# Fitting a nanobody to a helical surface

Burying a hydrophobic side chain at an interface often means burying its polar neighbours too, and these need new partners once water is excluded. The site on this tetratricopeptide repeat protein from Vibrio parahaemolyticus poses that problem: its helices mix leucine, isoleucine and methionine with histidine, glutamine and charged residues. Every structure and binding effect described here is computed, and none is measured.

Target sequence: RSSDLVLPTIALFINGQAVDGLGGPQPIDAIATMLQKHLPSPDEQLLKQVSELLQQGEHAQALSIIHTLPPELQERGDVKLAMADCLLETKQFDIAQELLNAIPLEYQDNYYKSLIAKLELHL

Starting nanobody: QVQLVESGGGLVQAGGSLRLSCAASGFTLKPSIPYWYRQAPGKEREWVAAIYSSGGSTEYADSVKGRFTISRDNAKNTVYLQMNSLKPEDTAVYYCYVYGPRSYWGQGTQVTVSA

The two are predicted to dock like this:
Amino acid sequence: RSSDLVLPTIALFINGQAVDGLGGPQPIDAIATMLQKHLPSPDEQLLKQVSELLQQGEHAQALSIIHTLPPELQERGDVKLAMADCLLETKQFDIAQELLNAIPLEYQDNYYKSLIAKLELHL
Amino acid sequence: QVQLVESGGGLVQAGGSLRLSCAASGFTLKPSIPYWYRQAPGKEREWVAAIYSSGGSTEYADSVKGRFTISRDNAKNTVYLQMNSLKPEDTAVYYCYVYGPRSYWGQGTQVTVSA
């Protein structure tokens, strides 16, 4: 038997498909770097958490996460909708109305319309 | 003309206190949401605190909870950050940011906490 043992090979699978890998012994840093190439950025992970929390009705937790986002993400129309949703649920109607009135047309989807309807019930 | 002008920064020893002010002109703070952000040398800008327009409820980053207090005086169109029990890690430029349909940044004020 040869002495060419294959040292640990790390393969990354996404949805059952091999998408990356490292051969031979690898430090933890190299493994982390490979994983980061294929994972959402920290900010995109936070946005996914916000969406999941809102689907679960956890508006206070979603709001706390939105505050930690970089300001440029907080200016995105979809994030402003999520913010308005949280503000409506926590009875911050003045700012929620101002945000919803300023939402760009490309973000005035069914979610937007549901939030407008919720605001109008309070008015 | 819209302006946010921060003041109150400076040099302070660890354990000390500072009070930052952010005076807004050219628009009314209510209903907007004032924030404080900070940026330490070589680091990304990070959120510190927020105060809501209704009820005055507040939120803080974990690193400053119990030490910092955000407040607002709508009659003076001004936001404050009371910083107690300061640590060298709090050394940063502190920015006032007012969130709304349009958002505005101040120019920042330096806070330096010496060991």

Numbering is sequential along each chain, not by an antibody scheme. All substitutions are in the nanobody, and each mutant is built on and compared with the incumbent, the best design so far.

## Tyr52→Val + Ser54→Phe

Following Tyr52→Val + Ser54→Phe, the target is predicted to be bound far more weakly. In CDR2, Tyr52 lies against target Leu63, His67, Leu87 and Gln92 and hydrogen-bonds to His67. Valine keeps His67 contact and makes a backbone bond to Gln92, but loses the leucines and the histidine bond. Phe54 gives up serine's Gln92 contacts without finding another partner.

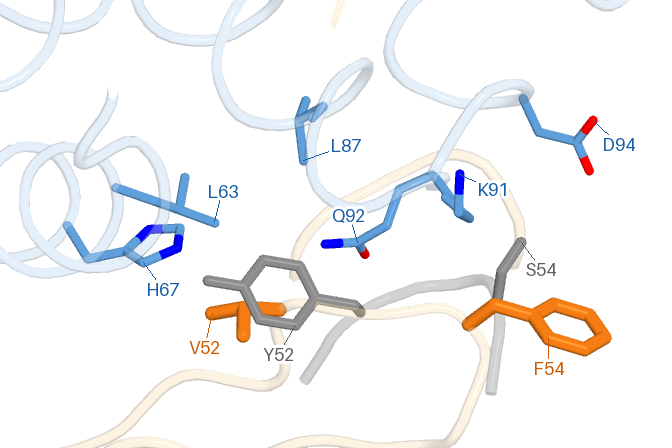
Tyr52→Val + Ser54→Phe near target Leu63, His67, Leu87 and Gln92, with old side chains gray, new ones orange and target residues blue. Dashes in these pictures mark polar contacts in a single prediction; the discussion ignores those that don't recur across predictions.

## Tyr99→Asp + Gly100→Ser

The Tyr99→Asp + Gly100→Ser mutant should bind far less tightly than the incumbent. In CDR3, Tyr99 covers target Gln74, Met83 and Leu99, while the Gly100 backbone bonds to target Lys80. The mutant docks differently, with Asp99 bonding to target Ser51 and Ser100 to target Arg76 and Asp78. A carboxylate probably suits the original, largely nonpolar patch poorly.

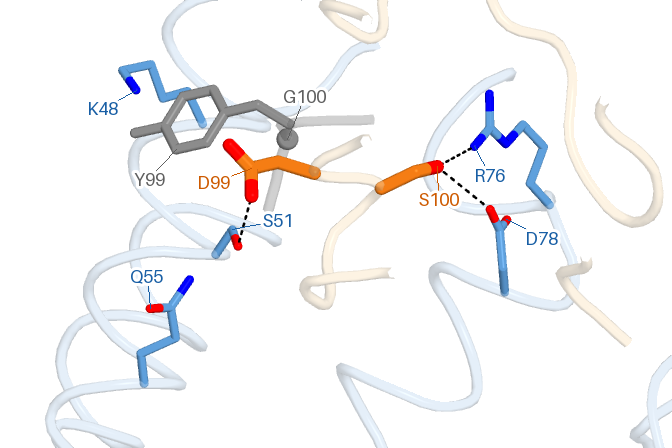
Tyr99→Asp + Gly100→Ser near target Ser51, Arg76 and Asp78, with the old binder laid onto the new pose.

## Tyr35→Trp + Gly100→Thr

With Tyr35→Trp + Gly100→Thr, predicted affinity falls sharply. Tyr35 in CDR1 hydrogen-bonds to target His67 and Gln74. Tryptophan lacks its hydroxyl, and threonine restricts a backbone that glycine leaves flexible. No reliable complex emerges, and either change could be responsible.

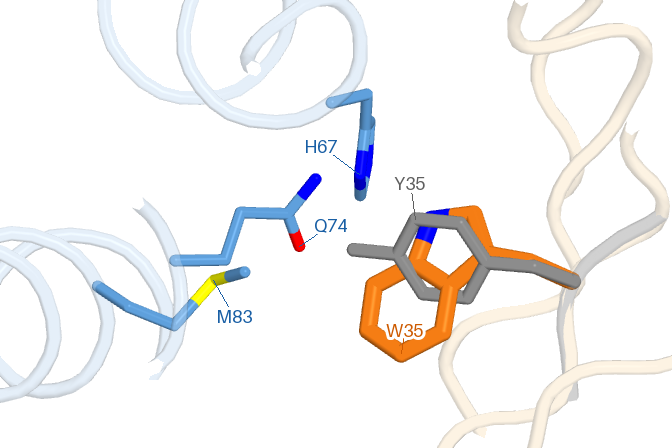
Tyr35→Trp near target His67, Gln74 and Met83, laid onto the incumbent's pose.

## Ile33→Tyr + Tyr97→Lys

Ile33→Tyr + Tyr97→Lys greatly underperforms the incumbent in predicted binding. Ile33 in CDR1 nestles against target Leu87 and Ile95, while Tyr97 in CDR3 touches target Pro71 and bonds to Glu75. A larger ring at 33 might crowd its aliphatic neighbours, but the mutant's placement is too uncertain to tell.

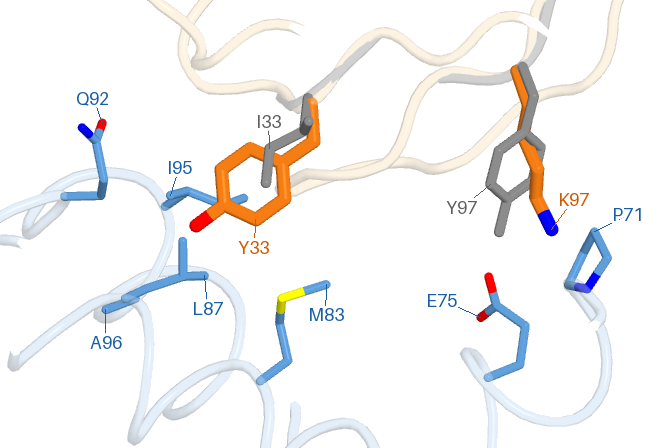
Ile33→Tyr + Tyr97→Lys near target Pro71, Glu75, Leu87 and Ile95, laid onto the incumbent's pose.

## Tyr52→His + Tyr99→Leu

Modelling suggests that Tyr52→His + Tyr99→Leu loosens binding greatly. Both replacements are shorter than tyrosine and may fall short of the target's hydrophobic patches, around Leu87 and Met83 respectively. No dependable pose is available to check this.

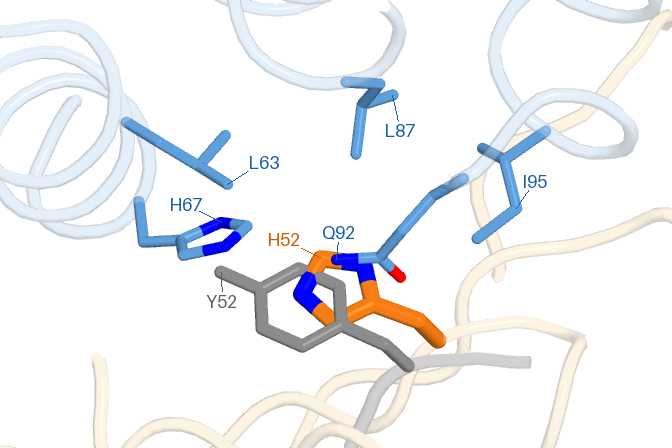
Tyr52→His near target Leu63, His67, Leu87 and Gln92.

## Pro31→Ile + Pro101→Asn

Versus the incumbent, Pro31→Ile + Pro101→Asn is expected to bind worse. Pro31 in CDR1 rests on target Asp94 and Ile95, whereas isoleucine meets Glu98. In CDR3, Asn101 bonds to the backbone of target Glu98 but loses proline's Ala102 contact and backbone bond to Lys80. CDR2 contacts also slip, suggesting that these rigid prolines help seat the loops.

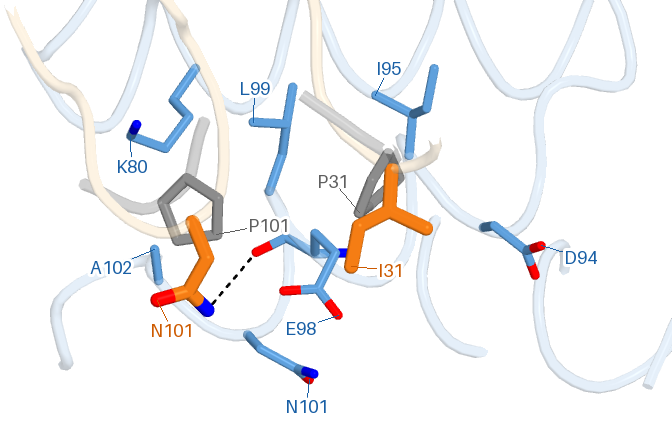
Pro31→Ile + Pro101→Asn near target Lys80, Asp94, Ile95, Glu98 and Ala102.

## Ser32→Gln + Tyr52→Arg

After Ser32→Gln + Tyr52→Arg, the target should be bound much more weakly, and no credible pose is found. Ser32 in CDR1 only grazes target Ile95, so it has little contact to lose. Arginine at 52 would bring a charge beside the target's leucines, a plausible but unisolated cause.

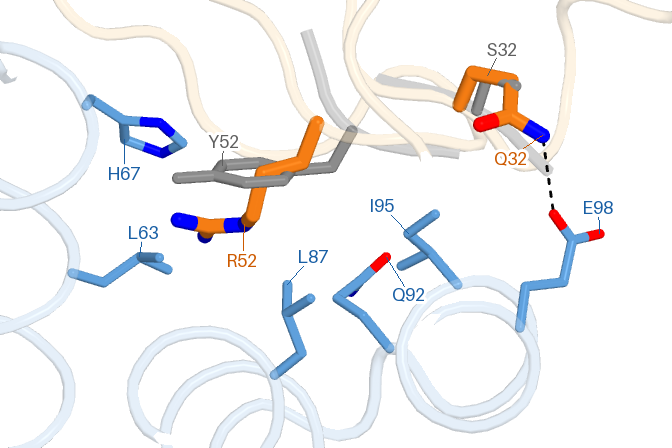
Ser32→Gln + Tyr52→Arg near target Leu63, His67, Leu87, Ile95 and Glu98.

## Pro31→Ser + Arg102→Ser

The Pro31→Ser + Arg102→Ser mutant should bind less tightly. Ser31 merely brushes target Ile95 and Glu98, where proline sat against Asp94 and Ile95. CDR3 position 102 has no lasting contact either way. The nanobody's Ser54 also loses its bond to target Gln92, and Pro101 leaves target Ala102.

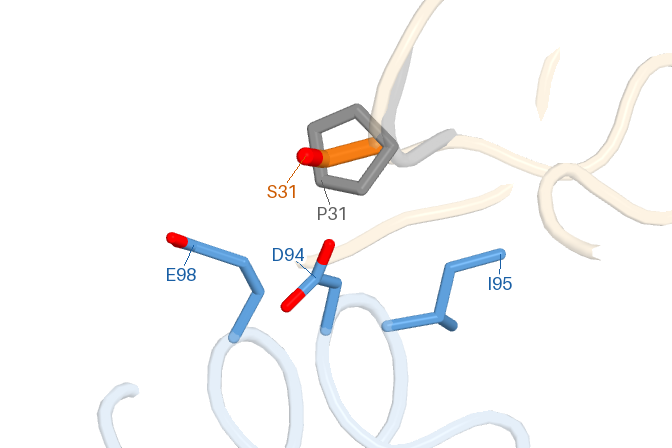
Pro31→Ser near target Asp94, Ile95 and Glu98.

## Leu29→Ile + Tyr35→Trp

With Leu29→Ile + Tyr35→Trp, predicted affinity rises, and this mutant becomes the incumbent. Trp35 trades tyrosine's hydrogen bonds for broader packing across target His67, Gln74 and Met83, and Pro101 gains target Leu99. Added burial may outweigh the lost bonds, although CDR1 position 29, without steady target contact, could contribute indirectly. The earlier tryptophan mutant's trouble now points toward Thr100.

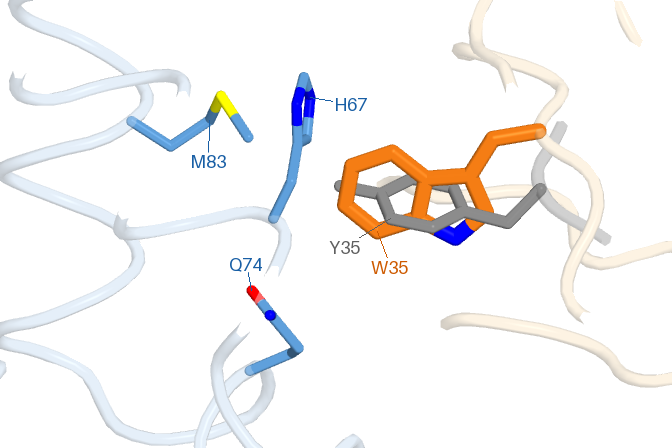
Tyr35→Trp near target His67, Gln74 and Met83.

## Pro31→Gln + Ser57→His

Pro31→Gln + Ser57→His underperforms the incumbent in modelled binding. Proline now sits against target Asp94 and Glu98, while glutamine only skims Ile95 and Glu98. In CDR2, His57 loses serine's faint contact with target Gln92. Neither longer side chain finds a firm partner.

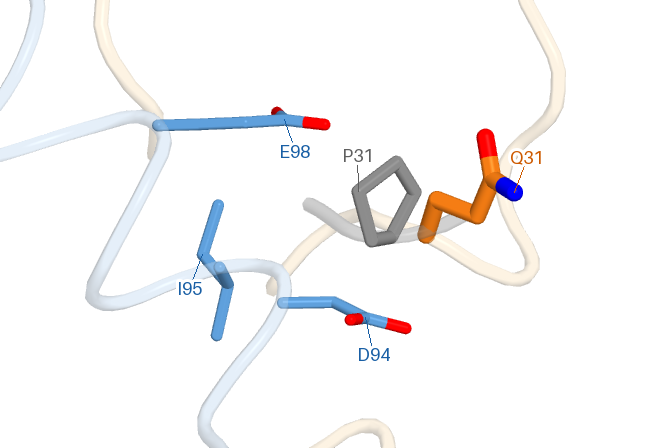
Pro31→Gln near target Asp94, Ile95 and Glu98.

## Ser57→Tyr + Tyr99→Phe

The modelled complex suggests that Ser57→Tyr + Tyr99→Phe loosens binding. Phe99 keeps target Gln74, Met83 and Leu99 and adds Lys80, while Tyr57 reaches target Thr90. Elsewhere, Pro31 leaves target Asp94, and framework Tyr37 exchanges target Pro71 for a bond to the His67 backbone. These mixed changes do not clearly explain the decline.

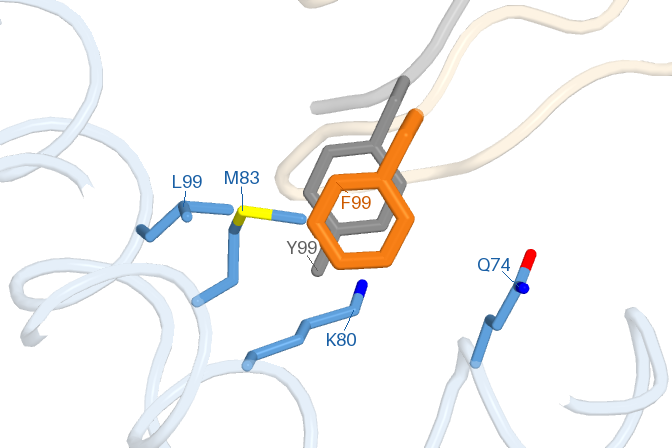
Tyr99→Phe near target Gln74, Lys80, Met83 and Leu99.

## Ser32→Trp + Trp35→Tyr

Against the incumbent, Ser32→Trp + Trp35→Tyr is predicted to bind worse. Tyr35 regains its bonds to target His67 and Gln74 but gives up Met83. Trp32 lies on target Ile95 and Glu98, while neighbouring Pro31 loses target Asp94. Restoring hydrogen bonds does not guarantee a gain.

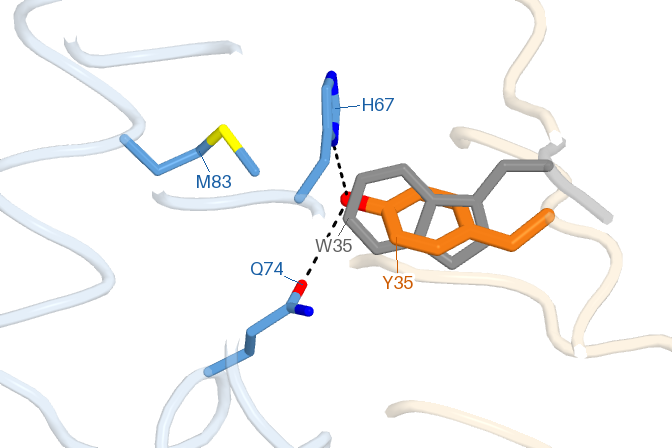
Trp35→Tyr near target His67, Gln74 and Met83.

## Tyr52→Phe

Following Tyr52→Phe, the target is expected to be bound far more weakly. The ring keeps target Leu87 and Gln92 and touches Leu63, but the bond to His67 disappears, and Trp35 loses target Met83. Only a hydroxyl has been removed, so its bond to the histidine probably anchors the interface.

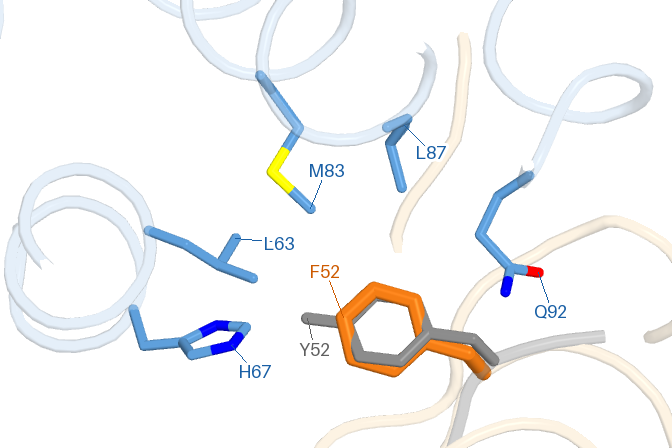
Tyr52→Phe near target Leu63, His67, Leu87 and Gln92.

## Ser32→Gln

The Ser32→Gln mutant should bind more tightly, and it becomes the incumbent. Serine grazes target Ile95, and glutamine extends that light touch to Glu98. Its amide could complement the carboxylate, but such faint contacts do not establish why it helps. Arg52 now looks the likelier liability in their earlier pairing.

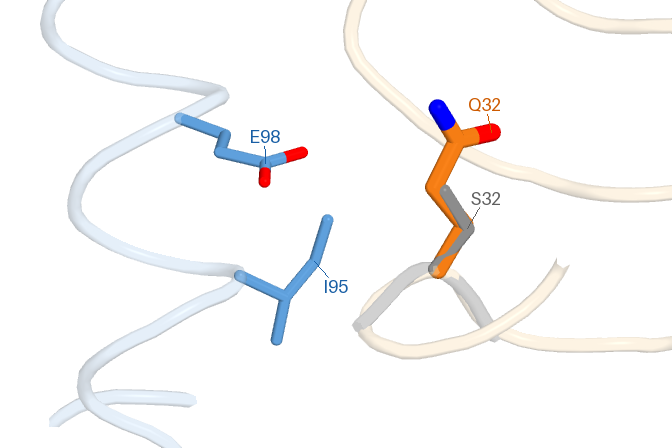
Ser32→Gln near target Ile95 and Glu98.

## Trp35→Leu + Tyr97→Lys

With Trp35→Leu + Tyr97→Lys, predicted affinity increases, and both substitutions are carried forward. Leu35 keeps only target His67, relinquishing Gln74 and Met83. Lys97 hydrogen-bonds to Gln74, which Tyr97 by now only brushes. Gln32 gains a bond to target Glu98, Tyr37 bonds to the target His67 backbone, and Tyr52 gains target Leu63. The smaller leucine may let its neighbours settle, though neither substitution is isolated.

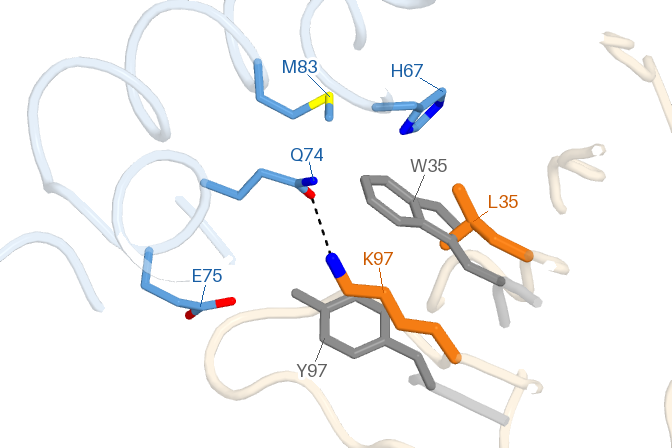
Trp35→Leu + Tyr97→Lys near target His67, Gln74, Glu75 and Met83.

## Tyr52→Ser

Tyr52→Ser falls far below the incumbent in predicted binding and yields no trustworthy pose. Serine keeps a hydroxyl but presumably cannot deliver it to target His67 or cover Leu63, Leu87 and Gln92. Taken with the phenylalanine mutant, this suggests that both ring and hydroxyl matter.

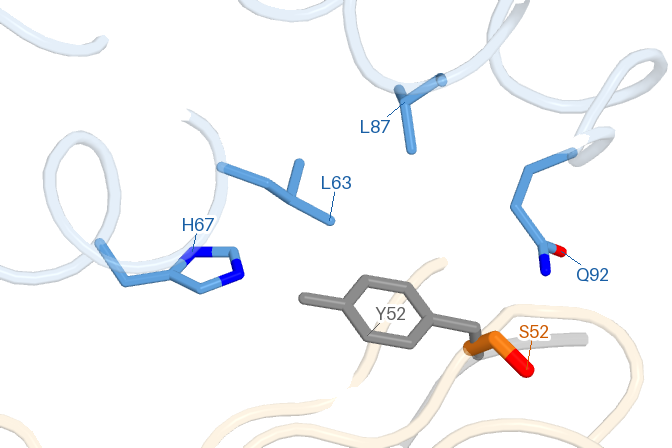
Tyr52→Ser near target Leu63, His67, Leu87 and Gln92, laid onto the incumbent's pose.

## Ser53→Ala + Tyr99→Asp

Modelling suggests that Ser53→Ala + Tyr99→Asp greatly loosens binding, leaving the pose unresolved. Ser53 in CDR2 scarcely meets target Gln92, whereas Tyr99 covers target Met83 and Leu99. Replacing that ring with a charge is the likelier cause, though it is not tested alone.

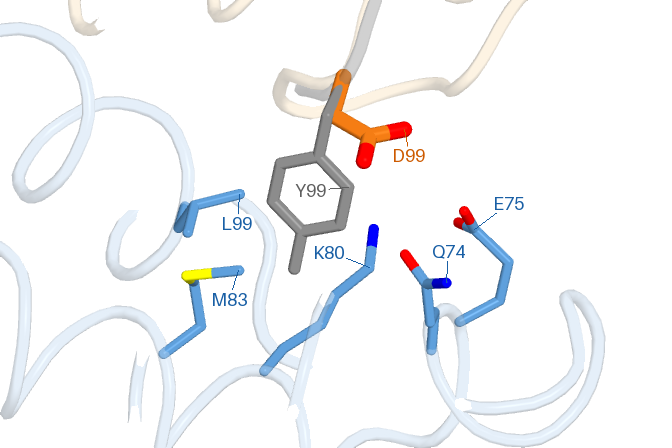
Tyr99→Asp near target Lys80, Met83 and Leu99, laid onto the incumbent's pose.

## What this target wants

The best design carries Leu29→Ile + Ser32→Gln + Tyr35→Leu + Tyr97→Lys. It is predicted to bind far better than the starting nanobody, with a confidently modelled interface.

Final nanobody: QVQLVESGGGLVQAGGSLRLSCAASGFTIKPQIPLWYRQAPGKEREWVAAIYSSGGSTEYADSVKGRFTISRDNAKNTVYLQMNSLKPEDTAVYYCKVYGPRSYWGQGTQVTVSA

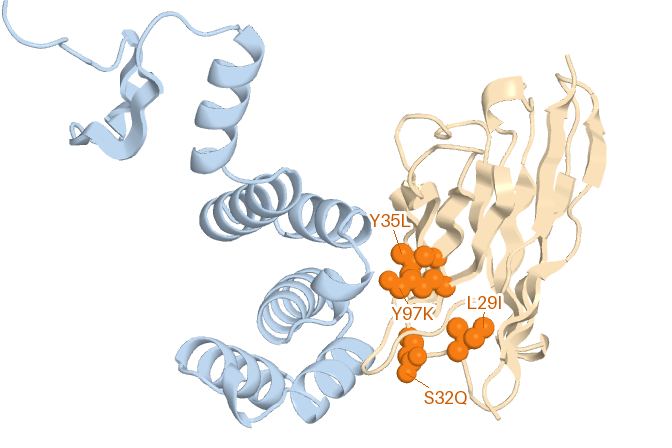
The final complex, with the target pale blue, the nanobody pale orange and side chains that differ from the start as orange spheres.

The predictions most clearly favor tyrosine at nanobody position 52, its ring against target Leu63, Leu87 and Gln92 and its hydroxyl bonded to His67. They also favor glutamine at 32, beside target Glu98, and the pairing of a hydrophobic Leu35 on target His67 with Lys97 bonding to target Gln74. Framework Tyr37, Trp47 and Trp105 support the interface around target His67 and Pro71, but were never varied.

On evidence from paired substitutions only, the predictions favor keeping Tyr99 over target Met83 and Leu99, Ile33 against target Leu87 and Ile95, Pro31 beside target Asp94, and the Gly100 and Pro101 backbone bonded to target Lys80. They argue against replacing Tyr52, putting a carboxylate at 99, enlarging Gly100, or exchanging these prolines for more flexible residues.